# Side-chain replacements in a nanobody designed against bacterial 7,8-dihydroneopterin aldolase

The target is bacterial 7,8-dihydroneopterin aldolase: MTDRLLLDDVRFYGQHGVTPAEREVGAWYSVDAELGIDLSAACVSDDLAATIDYHRVAQRIVEIGTGPPVNLIERLAGMIAESLLREFPARDVRVRVRKLTPPLGFIGTPGVELMRTR

The starting nanobody, numbered sequentially rather than by an antibody scheme, is: QVQLVESGGGLVQAGGSLRLSCAASGNIRNILTRGWYRQTPGSQRELVATIHYYRFLPAGNTNYVDSVKGRFTISGDNAKNTVYLQMSSLKPEDTAVYYCNLIQPDPTTLDVTHYWGQGTQVTVSS

Modelled complex:
Amino acid sequence: MTDRLLLDDVRFYGQHGVTPAEREVGAWYSVDAELGIDLSAACVSDDLAATIDYHRVAQRIVEIGTGPPVNLIERLAGMIAESLLREFPARDVRVRVRKLTPPLGFIGTPGVELMRTR
Amino acid sequence: QVQLVESGGGLVQAGGSLRLSCAASGNIRNILTRGWYRQTPGSQRELVATIHYYRFLPAGNTNYVDSVKGRFTISGDNAKNTVYLQMSSLKPEDTAVYYCNLIQPDPTTLDVTHYWGQGTQVTVSS
């Protein structure tokens, strides 16, 4: 099965990081998500019940991203991937989290990408 | 140009309650995150509580430092750039200067502007 639901560039401001100073400053984050699901029925029926509601996926990503701070973007990506697999009828997910920084940093957009299967 | 005014601090006995208020002067747009921090002399400023607003989240998403969970409640009036902290079951270790923080992040430029109040003293006697 190769069908995927895509959400790109879901953004939230979060106060994640290892140090108190880093957490106080905060940053924008961008999340891309791909959810593996058979879309054949939805392509014909035009029925929301035959697919995953991407508004709910985006909402869930933002809820997690604006929840309790974590130290690492790896942890954030893991929490998002785990929740999307558990809460939506996807066979697999691919989650990429990027920490967006203003142009003055040493690194433009550090990020992690995780893949998880049911 | 934007000024934050905290109020509601003071002296209270252990077990008591206080309500802190913070209001922004002027009309600032796109305030997504509001919070309260506290600081004791000689220590780094500590996050106490935050509330995050996003247009497709019907209510603000709240976070608290573990030491205040169940005792403090952050709230705000999204339309008025205000934030409140209801403090209950106060302990002597809650004694600190409390600072209001409003955060105006811009998703296009990635700039994040912080607005800070001058602080209000909370003193909890044993």

All structures and effects on binding described here are computational predictions, not measurements.

## 1. Y54R

If Y54R is introduced, the predicted result is a severe impairment of binding. In the parent sequence, Tyr54 of the binder's CDR2 rests against target Phe12, Val62 and Thr66 and hydrogen-bonds to the backbone of target Tyr13. The mutant cannot be placed reliably on the target. A flexible, charged arginine is probably a poor substitute for a ring on this largely nonpolar patch.

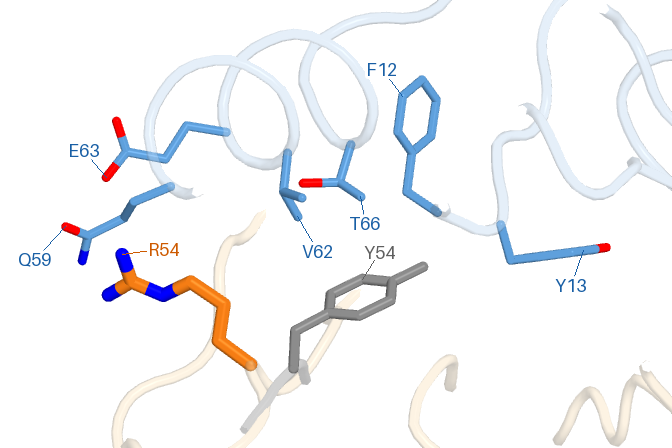
Y54R overlaid on the parent pose near target Phe12, Tyr13, Val62 and Thr66, with the old side chain in gray, the new one in orange and target residues in blue. The close-ups each come from a single predicted structure, whose polar contacts are dashed; the text goes by what most predictions agree on, which may be fewer bonds.

## 2. P105V

There is reason to expect that P105V makes binding much weaker. Pro105, in the binder's CDR3, lies against the aromatic side chains of target Tyr13 and Trp28, whereas the valine mutant has no dependable binding geometry. Since valine is also nonpolar, the position seems to need the shape of the proline ring or its restraint on the backbone.

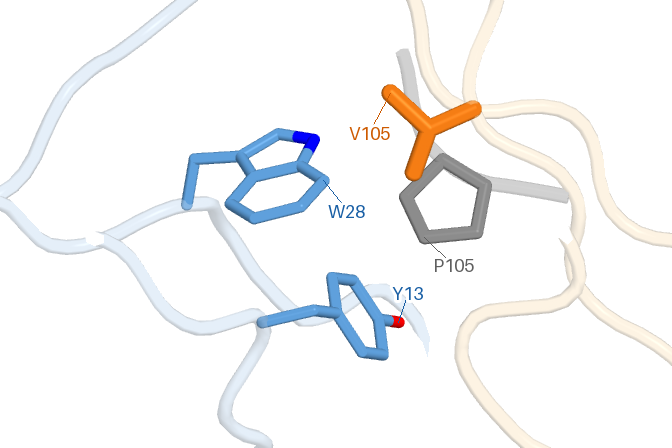
P105V overlaid on the parent pose, with target Tyr13 and Trp28.

## 3. V112L

In the prediction, V112L seems to hurt binding badly. Val112 of CDR3 contacts target Tyr13, and with leucine no convincing complex emerges. The replacement keeps the hydrophobic character and adds only one carbon, which suggests that space beside the tyrosine is limited.

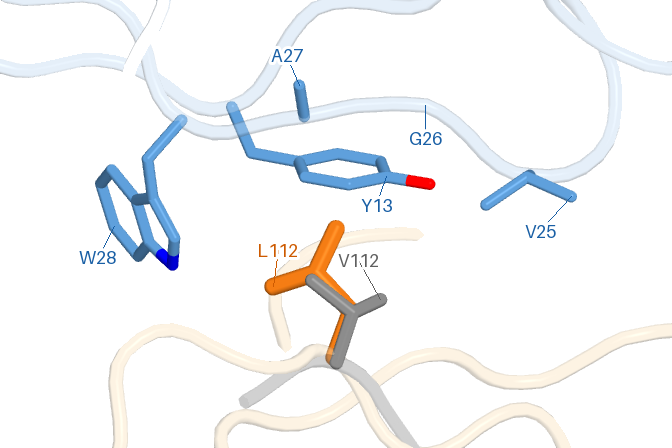
V112L overlaid on the parent pose, with target Tyr13, Val25 and Trp28.

## 4. T50I and D106L

The mutant carrying T50I and D106L is expected to bind far less strongly. Thr50 of CDR2 only grazes target Gln15, while Asp106 of CDR3 hydrogen-bonds through its backbone to target Trp28. The mutant's placement is too uncertain to reveal new contacts. Both replacements exchange a polar side chain for a hydrophobic one, and either could be responsible.

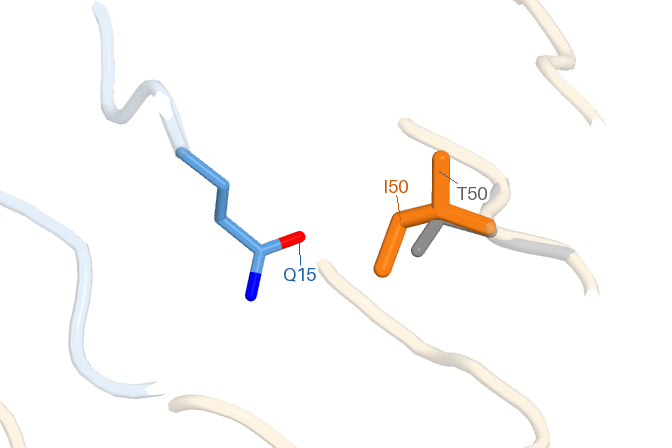
T50I overlaid on the parent pose, with target Gln15.

## 5. P58V

Of the parent sequence and the P58V mutant, the better predicted binder is the parent, by a wide margin. Pro58 of CDR2 has no persistent contact with the target, yet its replacement leaves the complex poorly defined. The contacts do not explain this, although proline may help shape the loop that presents binder Phe56 and Leu57.

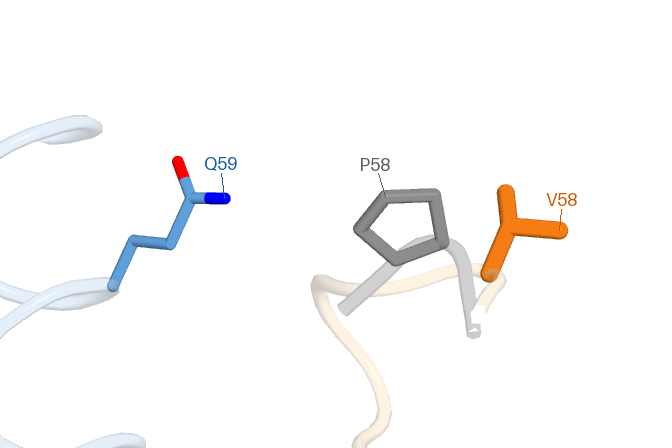
P58V shown with target Gln59.

## 6. T33G

The T33G mutant shows reduced binding in the model. Thr33 of CDR1 makes only marginal contact with target Tyr13 and Gln15, and the glycine mutant finds no reliable orientation. Removing the side chain may leave a gap or loosen the loop. The starting design remains the parent sequence.

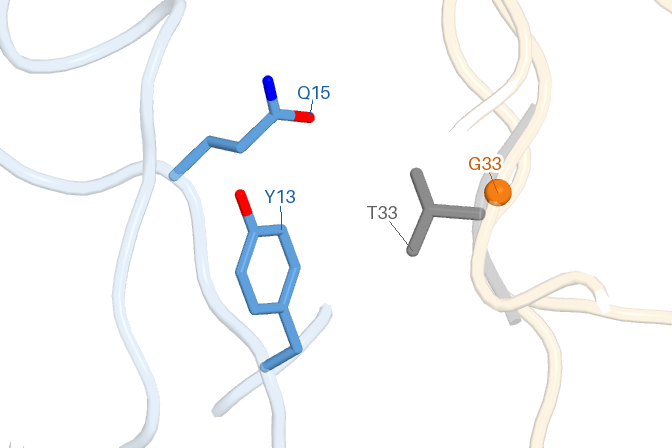
T33G shown with target Tyr13 and Gln15.

## 7. P107E

If P107E is introduced, the computed verdict is essentially no change in binding. Pro107 of CDR3 touches target Trp28 and makes a backbone hydrogen bond to target Arg11. Glutamate keeps no lasting contact, even with that oppositely charged arginine. The contacts of this proline thus appear dispensable, but the replacement offers no advantage and is not kept.

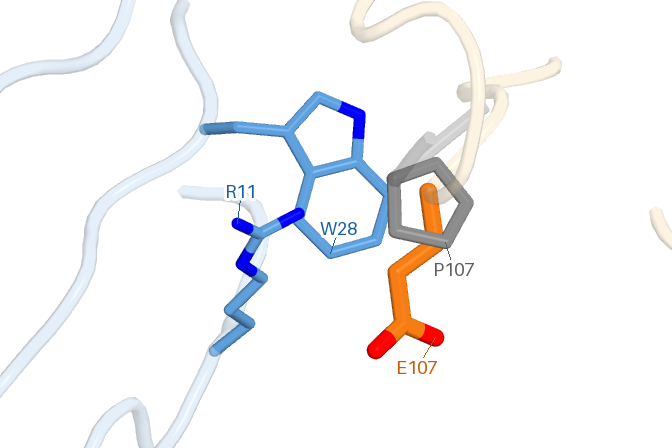
P107E shown with target Arg11 and Trp28.

## 8. T33I and F56L

There is reason to expect that T33I and F56L together make binding stronger. Where binder Thr33 merely brushes target Tyr13 and Gln15, Ile33 packs against both. In CDR2, Leu56 keeps the packing and backbone hydrogen bond that Phe56 makes with target Gln59, and exchanges target Val62 for His55 and Ala58 on the same helix.

Isoleucine may fill an underused space, and leucine may fit the helix surface better, but their contributions cannot be separated. Both enter the parent sequence.

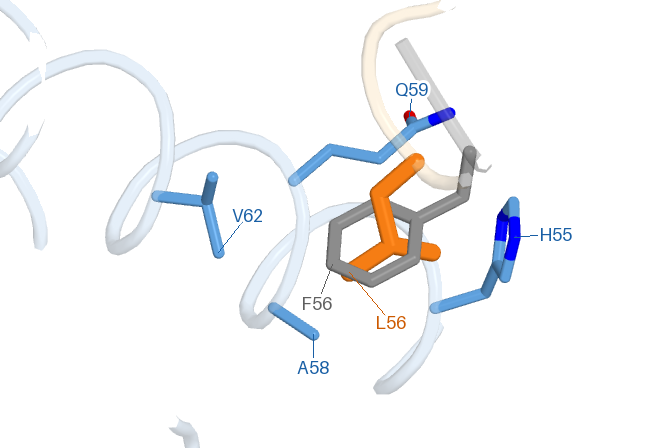
F56L shown with target His55, Ala58, Gln59 and Val62.

## 9. L110A and V112M

Combining L110A with V112M seems to hurt predicted binding greatly. Leu110 of CDR3 lies against target Trp28 and makes a backbone hydrogen bond to it, while Ala110 has no stable contact. Binder Met112 retains valine's contact with target Tyr13 and also reaches Trp28. Lost hydrophobic cover at position 110, crowding at 112, or both may outweigh that added contact, and neither replacement is kept.

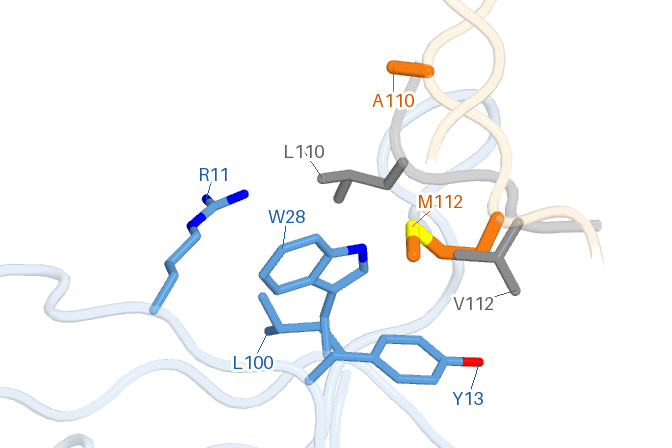
V112M and L110A shown with target Arg11, Tyr13, Trp28 and Leu100.

## 10. V112A

According to the model, the V112A mutant probably binds more strongly. Alanine still contacts target Tyr13, as valine does. Elsewhere, binder Asp106 regains its backbone hydrogen bond to target Trp28, while binder Leu32 and Ile33 lose contact with target Trp28 and Gln15, respectively.

A smaller side chain may let CDR3 settle more comfortably, an inference consistent with the poor results for leucine and for the methionine-containing mutant. V112A is carried forward.

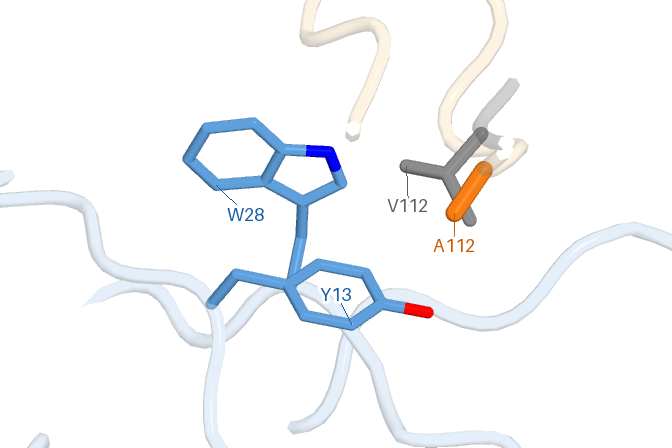
V112A shown with target Tyr13 and Trp28.

## 11. L110G and A112T

Between the parent sequence and the mutant with L110G and A112T, the prediction strongly favors the parent. Binder Leu110 covers target Trp28 and Leu100, whereas glycine scarcely reaches Trp28. Binder Thr112 keeps alanine's contact with target Tyr13, adds a hydrogen bond to it and touches Trp28. Binder Leu32 also returns to that tryptophan, but the backbone hydrogen bond from Asp106 is lost. The new contacts evidently do not compensate, and this pair alone cannot show which replacement costs more.

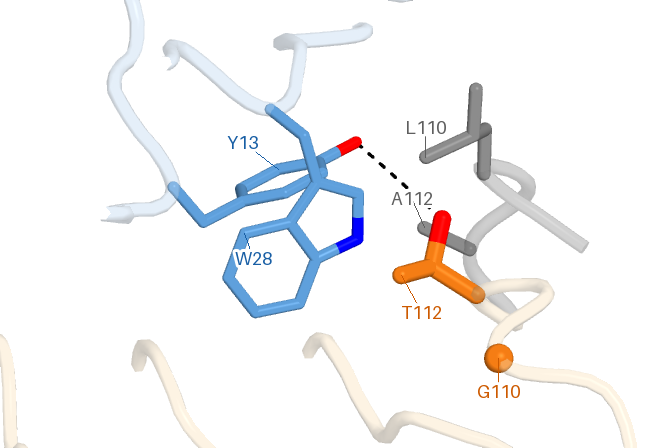
L110G and A112T with target Tyr13 and Trp28, the parent overlaid on the mutant's pose.

## 12. L110G

On its own, L110G shows reduced binding in the model. Leucine's packing against target Trp28 and Leu100 again shrinks to a glancing contact with Trp28, supporting a role for a substantial hydrophobic side chain here. The decline is smaller than in the preceding mutant, which implies that Thr112 adds a penalty in that background despite its hydrogen bond. Leu110 stays.

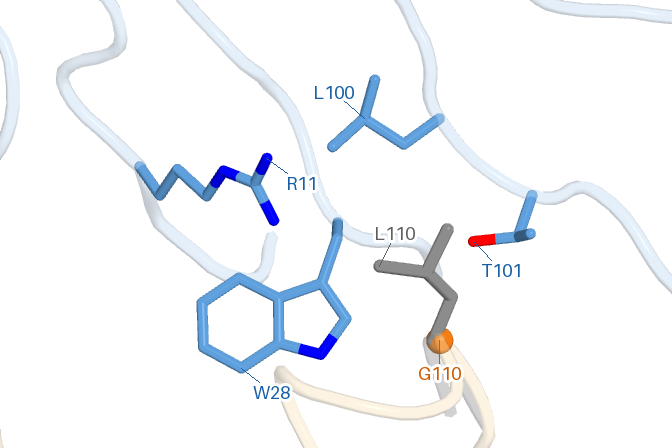
L110G shown with target Arg11, Trp28, Leu100 and Thr101.

## 13. P105V

If P105V is introduced into the current parent sequence, the prediction is again a severe impairment. Proline's contacts with target Tyr13 and Trp28 give way to an ill-defined complex. The apparent need for Pro105 therefore persists after the replacements at binder positions 33, 56 and 112.

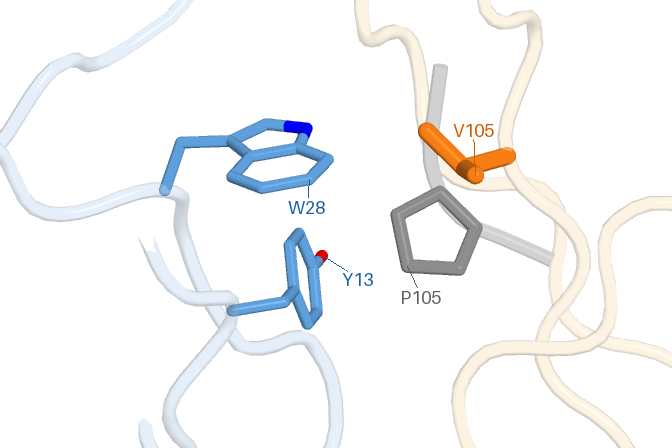
P105V overlaid on the current parent's pose, with target Tyr13 and Trp28.

## 14. I103F

There is reason to expect that I103F weakens binding considerably. Ile103 of CDR3 contacts target Tyr13, and phenylalanine extends this contact to Gln15. Binder Tyr54 also changes partners, moving its hydrogen bond from the backbone of target Arg11, where it lies in the current parent, to that of Tyr13, and gaining contact with target Trp28 and Thr66. The bulky ring may disturb the fit of the neighboring loops, and it is not retained.

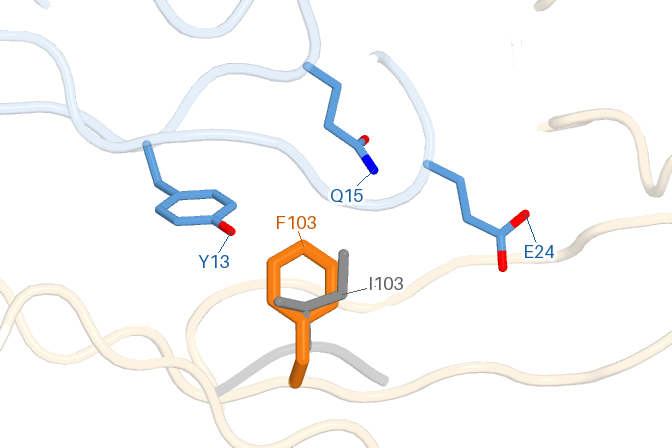
I103F shown with target Tyr13, Gln15 and Glu24.

## 15. I103F and L110I

Pairing I103F with L110I seems very harmful to modelled binding. Binder Phe103 again touches target Tyr13 and Gln15. Ile110 keeps leucine's contact with target Leu100 but leaves Trp28 for Thr101 and Pro102. Target Trp28 also loses its hydrogen bond with binder Asp106 and its packing with Pro107. This withdrawal may matter, but I103F is already very damaging alone, so the effect of L110I remains unresolved.

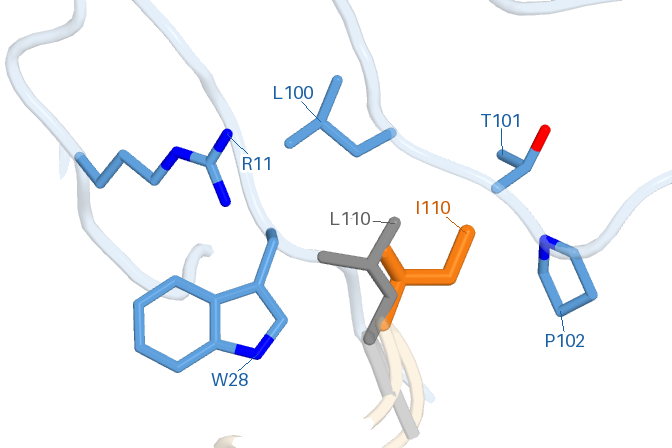
L110I shown with target Trp28, Leu100, Thr101 and Pro102.

## 16. Y54H

The Y54H mutant is predicted to bind more strongly. Histidine preserves tyrosine's hydrogen bond to the backbone of target Arg11 and its contact with Val62, and adds packing against target Phe12. A compact ring with a hydrogen-bond donor may suit a site where backbone groups adjoin nonpolar side chains. Arginine's poor result likewise suggests that donating a hydrogen bond is not enough. Y54H joins the parent sequence.

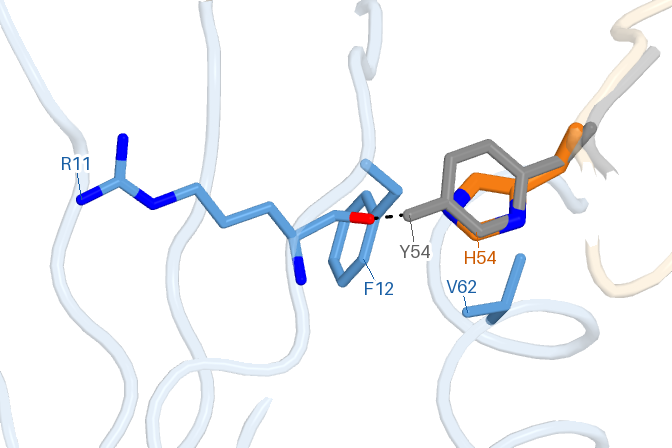
Y54H shown with target Arg11, Phe12 and Val62.

## 17. T108D

Of the parent sequence and the T108D mutant, neither is clearly the better predicted binder. Neither threonine nor aspartate at this CDR3 position engages the target consistently, so the added charge probably remains in solvent. Thr108 is kept.

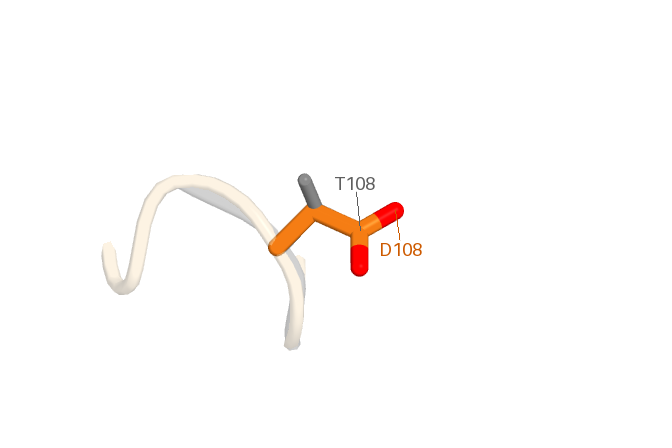
T108D, with no target residue close enough to be drawn.

## 18. H54Y and L56V

The mutant with H54Y and L56V shows reduced computed binding. The restored Tyr54 keeps histidine's contacts with target Phe12 and Val62, adds Thr66, and hydrogen-bonds to the backbone of Tyr13 instead of Arg11. Binder Val56 preserves leucine's interactions with target Ala58 and Gln59 and adds Val62, while binder His52 loses contact with target Gln15. Reversing the favorable Y54H replacement could account for the decline, so valine's own effect is uncertain. Neither is carried forward.

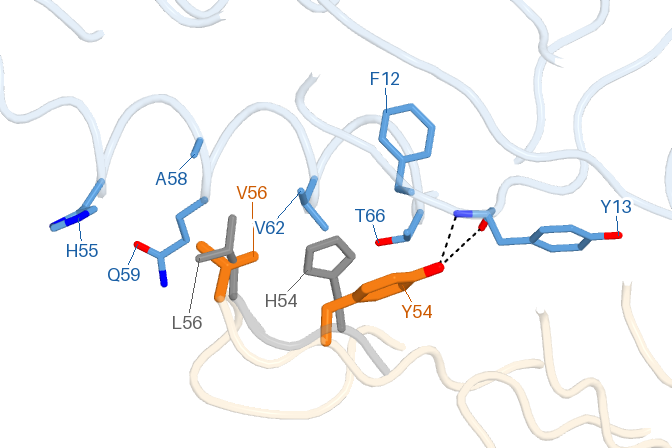
H54Y and L56V shown with target Phe12, Tyr13, Ala58, Gln59, Val62 and Thr66.

## The final design and the target's preferences

The best design carries T33I, Y54H, F56L and V112A, and is predicted to bind far better than the starting nanobody, with a confidently modelled interface.

Its sequence is: QVQLVESGGGLVQAGGSLRLSCAASGNIRNILIRGWYRQTPGSQRELVATIHYHRLLPAGNTNYVDSVKGRFTISGDNAKNTVYLQMSSLKPEDTAVYYCNLIQPDPTTLDATHYWGQGTQVTVSS

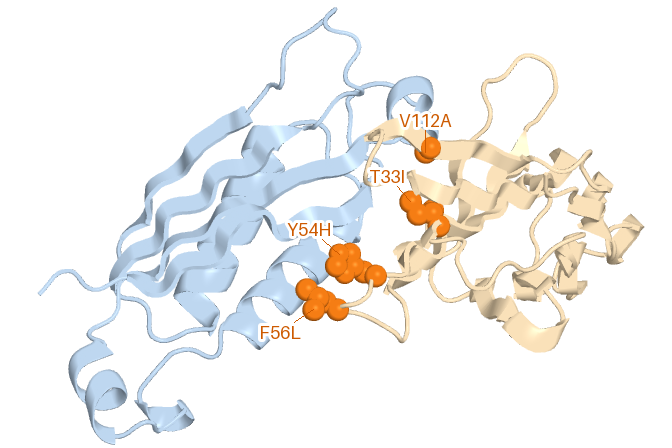
The whole final complex, with the target in pale blue, the binder in pale orange and the side chains that differ from the start as orange spheres.

The predictions favor a binder that fits closely around target Tyr13 and Trp28 with nonpolar side chains of suitable size. In CDR3 this means isoleucine rather than phenylalanine at 103, proline at 105, leucine at 110 and a small alanine at 112, with the backbone of Asp106 hydrogen-bonded to the tryptophan. Binder positions 107 and 108 each accept an acidic residue without evident gain or loss.

On target Phe12 and the adjacent helix, the predictions favor a compact, hydrogen-bonding ring at binder position 54, where histidine is the best residue tried. Binder Leu56, against target Ala58 and Gln59, and binder Ile33, against target Tyr13 and Gln15, are supported as a pair. The framework adds contacts that no mutant tests, including a salt bridge from Arg45 to target Glu24 and hydrogen bonds from Tyr37 to target Gln15 and from Asn61 and Asn63 around target Thr66.

The changes to avoid in the binder, on these predictions, are extra bulk at 103 or 112, arginine at 54, glycine at 33 or 110, and valine in place of Pro58 or Pro105. Several unfavorable mutants gain contacts, so this target appears to reward side chains that preserve the fit of the loops more than those that simply touch more of its surface.